# Antibody variants against the kinase RsbW

The target is serine/threonine-protein kinase RsbW from Hoyosella.

Target sequence: MTAANRSEIHRDATVRVAVRADLEYLHVFRGVAELMSASAGFDYDATDDLRLAVDEIAATLIEISASDSDVLCEFRENGSGLHVTMTADYAVAPLPNPNNFRWHIVKTLTDELSWDEDLDPAQRDGADGVRPKTVVRIVKRKAPSPRGRS

Starting antibody Fv: VH: QVQLQQSGPRLVRPSQTLSLTCAISGDSVTSDLVEWSWIRQSPSRGLEWLGRTFYRSKWLDDYAVSVKSRITVNPDTSRNQFTLQLNSVTPEDTALYYCARVETELNSPGFPSDYWGQGTLVTVSS VL: QSALTQPASVSGSPGQSITISCTGTSSNIGDDDLVSWYQQHPDKAPKVLLYEVSKRASGVSSRFSGSKSGNTASLTISGLQAEDQADYHCSSKDEERYEVFGGGTKLTVL

This is the structural model for those sequences.
């Protein structure tokens, strides 16, 4: 990868945080999500929504991750809202059923939810050291409501 | 062990607000992985799910499309209960109303309503 | 008008087996195993019999069994008894996890 290509991979992210796939570190993602939401001008309700959505996604990604791998969270603010991309760097299990209670919570708290999985352990084990990844993306849009002091 | 006790008026006039209360014993309205719902039953429509509320770090709710513009389900943690408010009622809202509890798990697709209140027949007429 | 279609009534004699159908669409029955069945006696709230198509709730007799094929779920009651005379409701979750019900089936034990 060239320096320009490496910069391009990271140029869209405003903030990037990576931690070991361990529930002990969930509070880091929560803290950054709260800061990014406040910086983007979301009210307390929307900030709580985003924090909870990030918490549920991070917990899910940790559950499907290899024990010595990382979970990455990328935050990007633009005119449409706050975009969050979370990646399990080495997925060893598939995402749970997308209609389960946890994903319903995430869908309720966000405006968009999507994911991509490349899990096929048999193929991935022989694929030149490539680790299968799972990516979850959410968007929280700014609601057309008055900014309050709440 | 878990019991749901309903209360509220049996007669409501058209255009008014129907308000029902479901008191919980043997469980907490803030219990993790539990949803609190309202379901009604009429001869013409059978059982009809109206909506739910549940606590997951904050209160979340979901309402059936048919009533979404008129319904609110409110928890009351100090009294360990939850309420139904249905605004602008018509005779079509005449039904037997039940509150119900759904225990769930984070990775489960969903569970049935495992505890039901006794039912409250509400008549909407002038 | 119900999202799920059930026969209005079914009857059987003591000791026989009967089956009650519940038909929906791919989005509420066909694609997921979220079908539940409730029994309701007169003047009582519904009581869960089965969930996830075929799993029996605690304390439910093995005479009650469930299955699904395509967009149709079935409740089978074997060895009919007089106390099985009741209304039976199927339910499922739609794509938004909203509960949807069948119109109900009145079972008469002859």
């Amino acid at each position: 990868m060239t320096a320009a290509n490496r910069s391009e991979i990271h140029r869209d992210a405003t903030v990037r945080v990576a931690v070991r796939a361990d529930l002990e570190y969930l509070h880091v993602f929560r803290g950054v999500a709260e800061l990014m939401s406040a910086s983007a001008g979301f009210d307390y309700d929307a900030t709580d929504d985003l924090r909870l959505a990030v918490d549920e996604i991070a917990a899910t990604l940790i559950e499907i991750s290899a024990s010595d791998s990382d979970v990455l969270c990328e935050f990007r603010e633009n005119g449409s809202g706050l975009h969050v991309t979370m990646t399990a760097d080495y997925a060893v299990a598939p995402l749970p059923n997308p209609n389960n209670f946890r994903w319903h919570i995430v869908k309720t708290l966000t405006d968009e939810l999507s994911w991509d999985e490349d899990l096929d352990p048999a193929q991935r084990d022989g694929a030149d050291g490539v680790r299968p990844k799972t990516v979850v993306r959410i968007v929280k849009r700014k609601a057309p409501s008055p900014r309050g002091r709440s | 062990q878990v019991q749901l006790q309903q209360s509220g008026p049996r007669l409501v006039r058209p255009s008014q607000t129907l308000s029902l209360t479901c008191a919980i014993s043997g469980d907490s309205v803030t219990s993790d992985l539990v949803e609190w719902s309202w379901i009604r039953q009429s001869p013409s429509r059978g059982l009809e799910w109206l909506g739910r509320t549940f606590y997951r770090s904050k209160w979340l709710d979901d309402y059936a499309v048919s009533v979404k513009s008129r319904i609110t389900v409110n928890p009351d943690t100090s009294r360990n209960q939850f309420t139904l408010q249905l605004n602008s009622v018509t005779p079509e809202d005449t039904a037997l109303y039940y509150c119900a509890r759904v225990e769930t798990e984070l990775n489960s697709p969903g569970f049935p309503s495992d505890y039901w209140g006794q039912g409250t027949l509400v008549t909407v007429s002038s | 008008q119900s999202a799920l279609t059930q026969p209005a009534s079914v009857s059987g004699s003591p000791g026989q087996s009967i089956t009650i159908s519940c038909t929906g669409t791919s989005s509420n029955i066909g694609d997921d195993d979220l079908v539940s069945w409730y029994q309701q006696h007169p003047d009582k709230a519904p009581k869960v019999l089965l969930y996830e198509v075929s799993k029996r709730a605690s304390g439910v007799s093995s005479r009650f069994s469930g299955s699904k094929s395509g967009n149709t779920a079935s409740l089978t009651i074997s060895g009919l008894q007089a106390e099985d005379q009741a209304d039976y409701h199927c339910s499922s979750k739609d794509e938004e996890r909203y509960e949807v019900f069948g119109g109900g089936t009145k079972l008469t034990v002859l």

Every structure and every effect on binding described here is a computed prediction, not a measurement.

## CDR-H3 and CDR-H2

The H:N107->I mutant is predicted to bind less tightly than the starting design, our first baseline. (H: and L: mark the antibody's heavy and light chains, each numbered sequentially; target residues have no prefix.) In CDR-H3, the asparagine rests against P96 and hydrogen-bonds to N100. Isoleucine cannot form that bond, which may matter, though its own placement is uncertain.

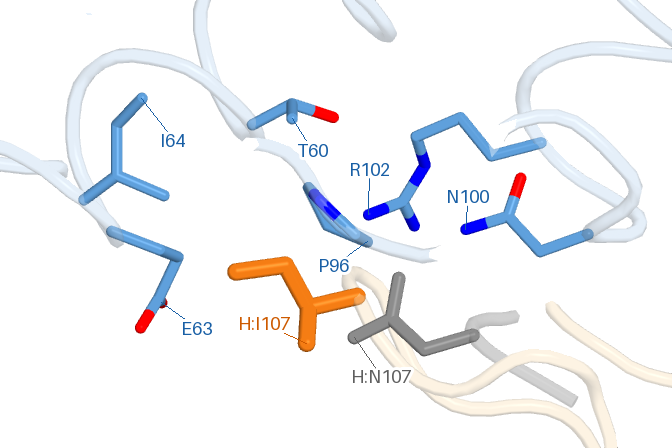
H:N107->I near target E63, P96, N100 and R102, with the old side chain gray, the new one orange and target residues blue. Here and below, any dashes link polar atoms that lie close in one sampled model; the description keeps to bonds found in a majority of the models.

H:L60->F, in CDR-H2, is predicted to be strongly favorable. Leucine touches the helical residues I105 and L109, and phenylalanine keeps both while also reaching T108. The larger ring probably covers this mostly nonpolar surface more fully. Although L:D32 loses its hydrogen bond to N99, this mutant becomes the baseline.

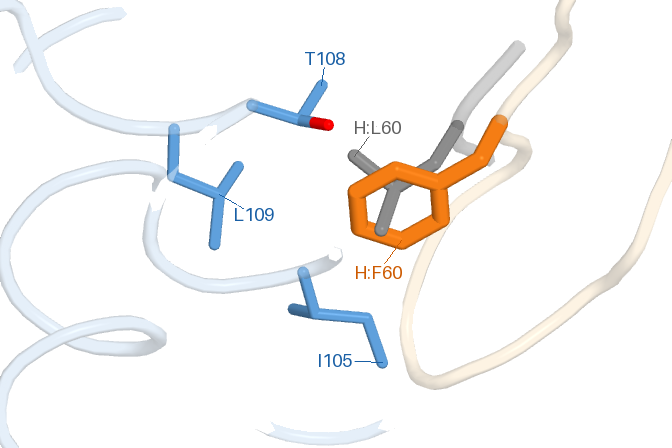
H:L60->F beside target I105, T108 and L109.

## CDR-L3 and the target loop at N99

With L:R97->K, modelled engagement of the target falls below the baseline. Arginine lies against N99, F101 and H104, whereas lysine reaches only N99. Both are positive, so the loss probably reflects arginine's longer reach and flat guanidinium group, which suits aromatic neighbors.

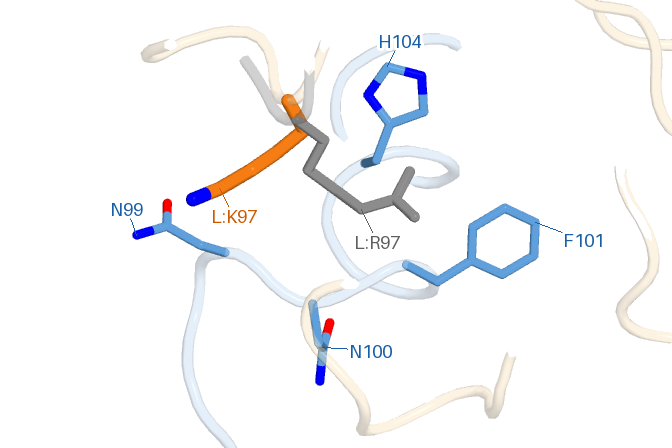
L:R97->K with target N99, N100, F101 and H104.

Relative to the baseline, L:E95->Y is expected to bind far worse. The glutamate only grazes N99, and the tyrosine mutant cannot be placed reliably. So slight a contact does not explain so large a loss.

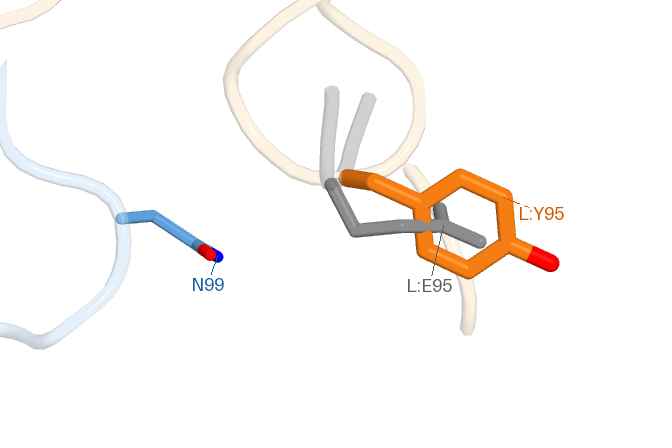
L:E95->Y overlaid on the baseline pose, near target N99.

## Across the heavy-chain loops

The computed effect of H:N107->F on binding is strongly detrimental. In this baseline the asparagine simply leans on P96, and the mutant has no dependable geometry. A bulky ring may be hard to accommodate beside that target loop.

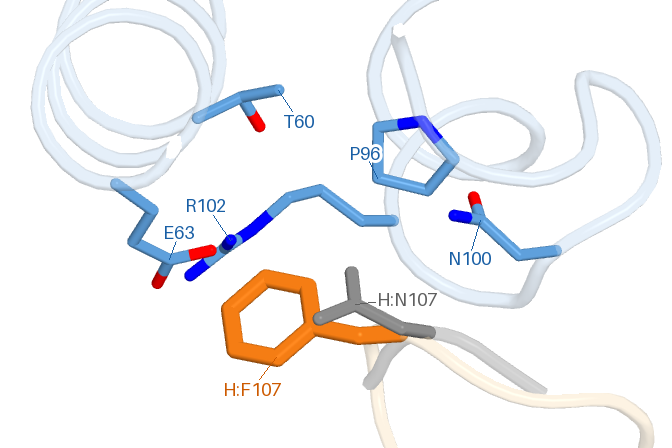
H:N107->F overlaid on the baseline pose, near target E63, P96, N100 and R102.

With H:N107->D applied, predicted binding is reduced. Aspartate keeps the P96 contact and adds a salt bridge to R102, while L:R97 gains contact with N100. However, the new negative charge sits near E63, and repulsion may outweigh those gains. The small, neutral, polar asparagine stays.

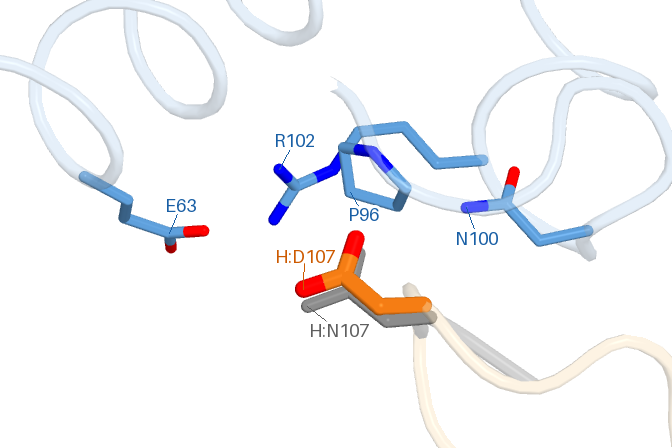
H:N107->D among target E63, P96, N100 and R102.

The H:E35->S mutant is predicted to form a weaker complex than the baseline. This CDR-H1 glutamate touches F101, but the shorter serine makes no lasting contact with the target. H:L33 also loses touch with F101, suggesting that the ring is left less well enclosed.

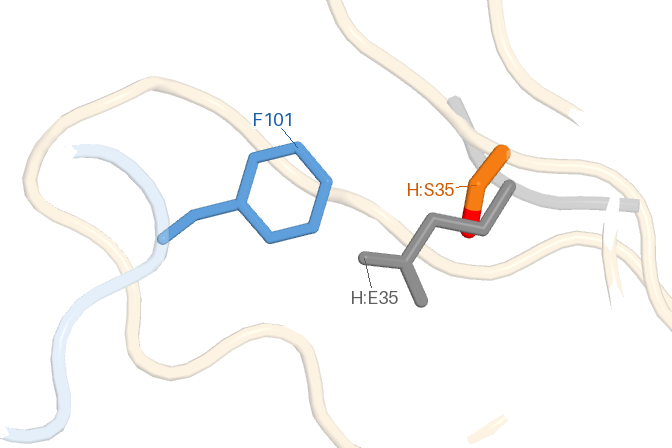
H:E35->S beside target F101.

H:K58->W, back in CDR-H2, is computed to be highly unfavorable. Lysine forms a salt bridge with D49 and lies against L52, a pairing that suits its charged tip and hydrocarbon stem. Tryptophan has no trustworthy modelled position, but it cannot supply that charge and may also be too bulky.

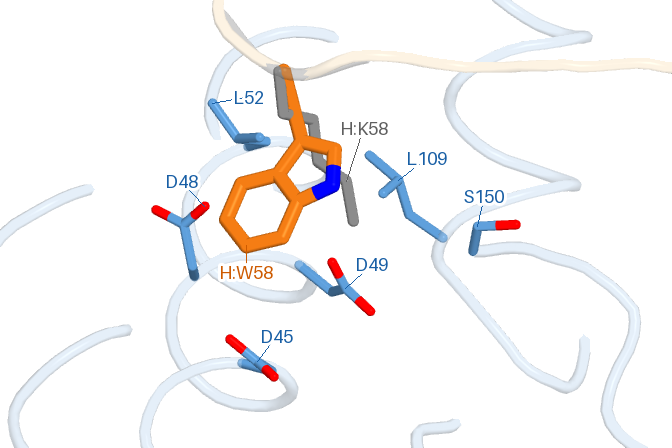
H:K58->W overlaid on the baseline pose, near target D48, D49, L52 and L109.

After H:F60->V, predicted engagement drops far below the baseline. Phenylalanine spans I105, T108 and L109, while the valine mutant's arrangement is unresolved. Together with the earlier leucine, this suggests that hydrophobicity alone is insufficient and that the side chain must reach across the patch.

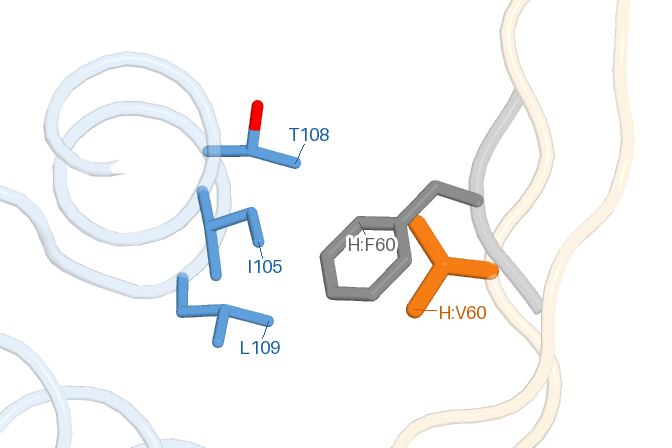
H:F60->V facing target I105, T108 and L109.

Compared with the baseline, H:L106->Y is expected to bind much more weakly. This CDR-H3 leucine makes a backbone-to-backbone hydrogen bond with R102. The mutant's contacts are uncertain, but a large ring might hinder the close approach that such a bond requires.

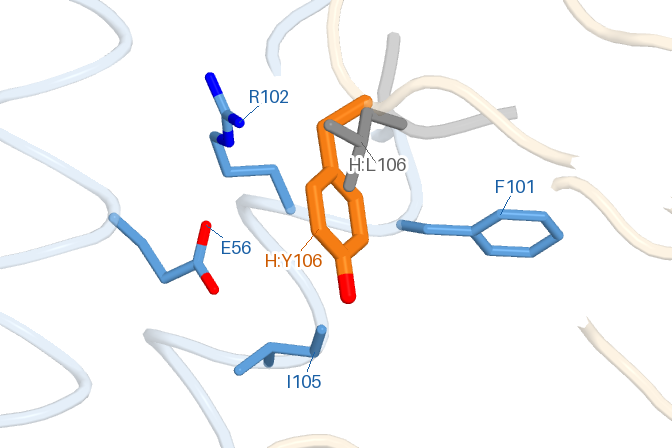
H:L106->Y near target E56, F101, R102 and I105.

The modelled effect of H:K58->M is severely detrimental. Where lysine engages D49 and L52, methionine cannot be positioned with confidence. It resembles lysine in shape and flexibility but is uncharged, so the missing salt bridge is a plausible cause shared with the tryptophan replacement.

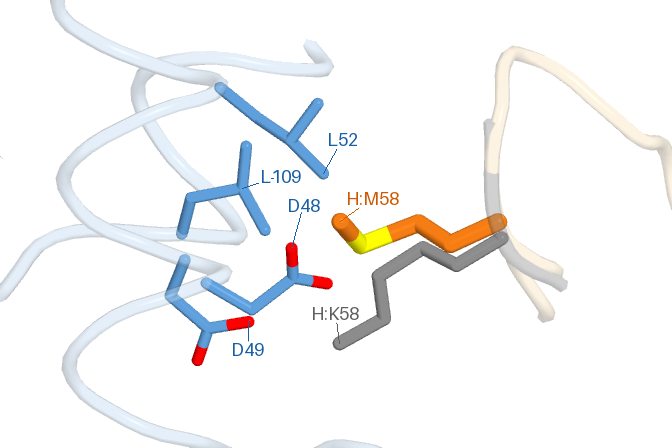
H:K58->M overlaid on the baseline pose, near target D48, D49, L52 and L109.

## Around target F101 and R102

With H:T104->L in CDR-H3, binding is predicted to weaken. Threonine and leucine both touch F101, but the replacement costs H:E35 its contact with that ring. The extra bulk may disturb how neighboring side chains share the surface.

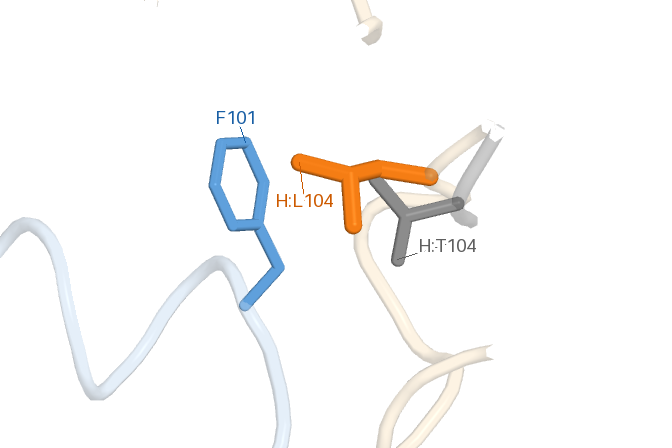
H:T104->L beside target F101.

The H:L106->N mutant is predicted to bind more tightly than the baseline. Asparagine preserves the backbone hydrogen bond to R102 and also settles against that residue. A compact polar amide plausibly suits this charged neighbor better than leucine or the much larger tyrosine. The replacement joins H:F60 in the baseline.

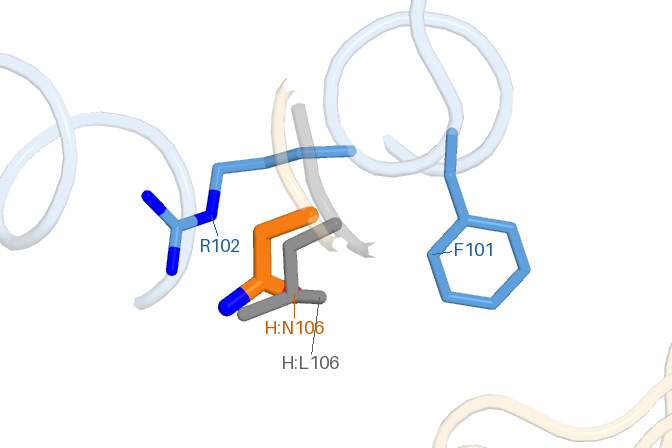
H:L106->N with target F101 and R102.

H:R56->Y, in CDR-H2, is unfavorable in the prediction. Arginine forms a salt bridge with E56 and touches F101 and I105, despite lying near the positive R102. Tyrosine keeps the nonpolar contacts and removes that repulsion, but meets E56 with a hydrogen bond and packing instead. The salt bridge appears to be worth more than this exchange offers.

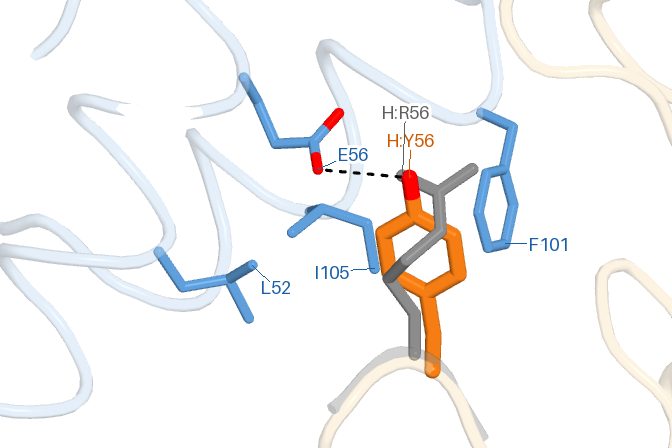
H:R56->Y among target L52, E56, F101 and I105.

Relative to the baseline, H:F54->V is expected to bind about the same. This CDR-H2 phenylalanine contacts F101, H104 and I105. Valine retains only F101, and H:R56 loses contact with I105 too. The contacts do not explain why these losses are tolerated, and the baseline keeps phenylalanine.

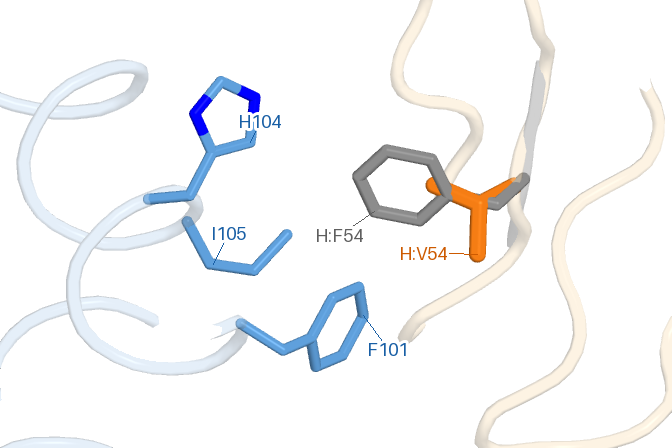
H:F54->V facing target F101, H104 and I105.

## CDR-L1 and CDR-H3

The computed effect of L:D32->Y on binding is favorable. In the baseline, this CDR-L1 aspartate has no persistent target partner, whereas tyrosine reaches the loop residue N97. The ring probably adds useful contact surface, and the replacement is carried forward.

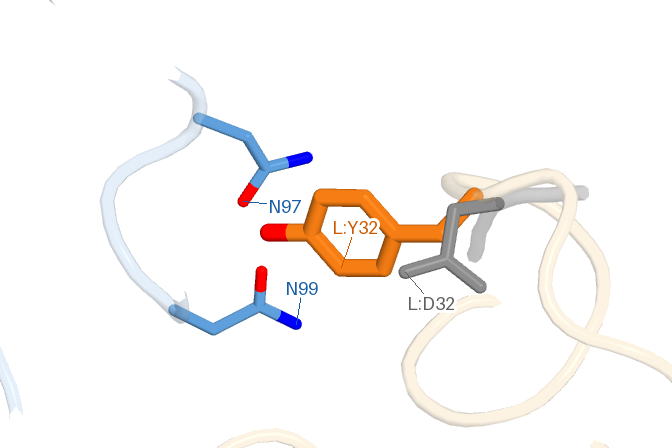
L:D32->Y near target N97 and N99.

With H:N106->L restoring the original leucine, predicted binding is reduced. Here both residues touch R102 and make the backbone hydrogen bond, so contact with R102 alone cannot explain asparagine's advantage. Its polarity may contribute, as may an indirect effect: with leucine, framework residue H:D62 no longer rests against target H104. Asparagine is retained.

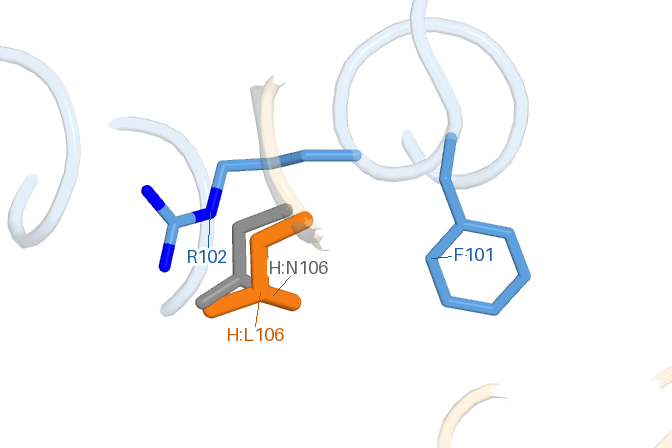
H:N106->L with target F101 and R102.

## The whole interface

The best design overall carries H:L60->F, H:L106->N and L:D32->Y, and is predicted to bind far better than the start, with a confidently modelled interface.

Final sequence: VH: QVQLQQSGPRLVRPSQTLSLTCAISGDSVTSDLVEWSWIRQSPSRGLEWLGRTFYRSKWFDDYAVSVKSRITVNPDTSRNQFTLQLNSVTPEDTALYYCARVETENNSPGFPSDYWGQGTLVTVSS VL: QSALTQPASVSGSPGQSITISCTGTSSNIGDYDLVSWYQQHPDKAPKVLLYEVSKRASGVSSRFSGSKSGNTASLTISGLQAEDQADYHCSSKDEERYEVFGGGTKLTVL

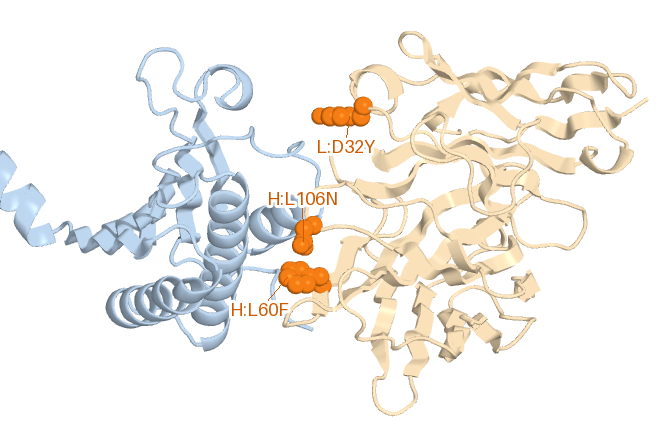
The whole final complex, with the target pale blue, the antibody pale orange and side chains that differ from the start as orange spheres.

Against the target's helices, the predictions favor a CDR-H2 that combines nonpolar coverage with complementary charge. H:F60 lays an aromatic ring across I105, T108 and L109, while the positive H:K58 and H:R56 pair with D49 and E56, respectively. H:F54 is more forgiving and tolerates valine.

Along the target stretch from P96 to H104, the predictions favor compact, neutral, polar residues in CDR-H3: H:T104 beside F101, H:N106 bonded to the R102 backbone, and H:N107, which in the final design touches P96 and hydrogen-bonds to E63. From the light chain, they prefer the reach of L:R97 toward F101 and H104, and the ring of L:Y32 against N97.

The predictions argue against shrinking H:F60, removing the charge from H:K58 or H:R56, placing aromatic or aliphatic side chains at those CDR-H3 positions, and putting an acid next to E63. They also favor keeping H:E35 and L:E95, modest though their contacts look.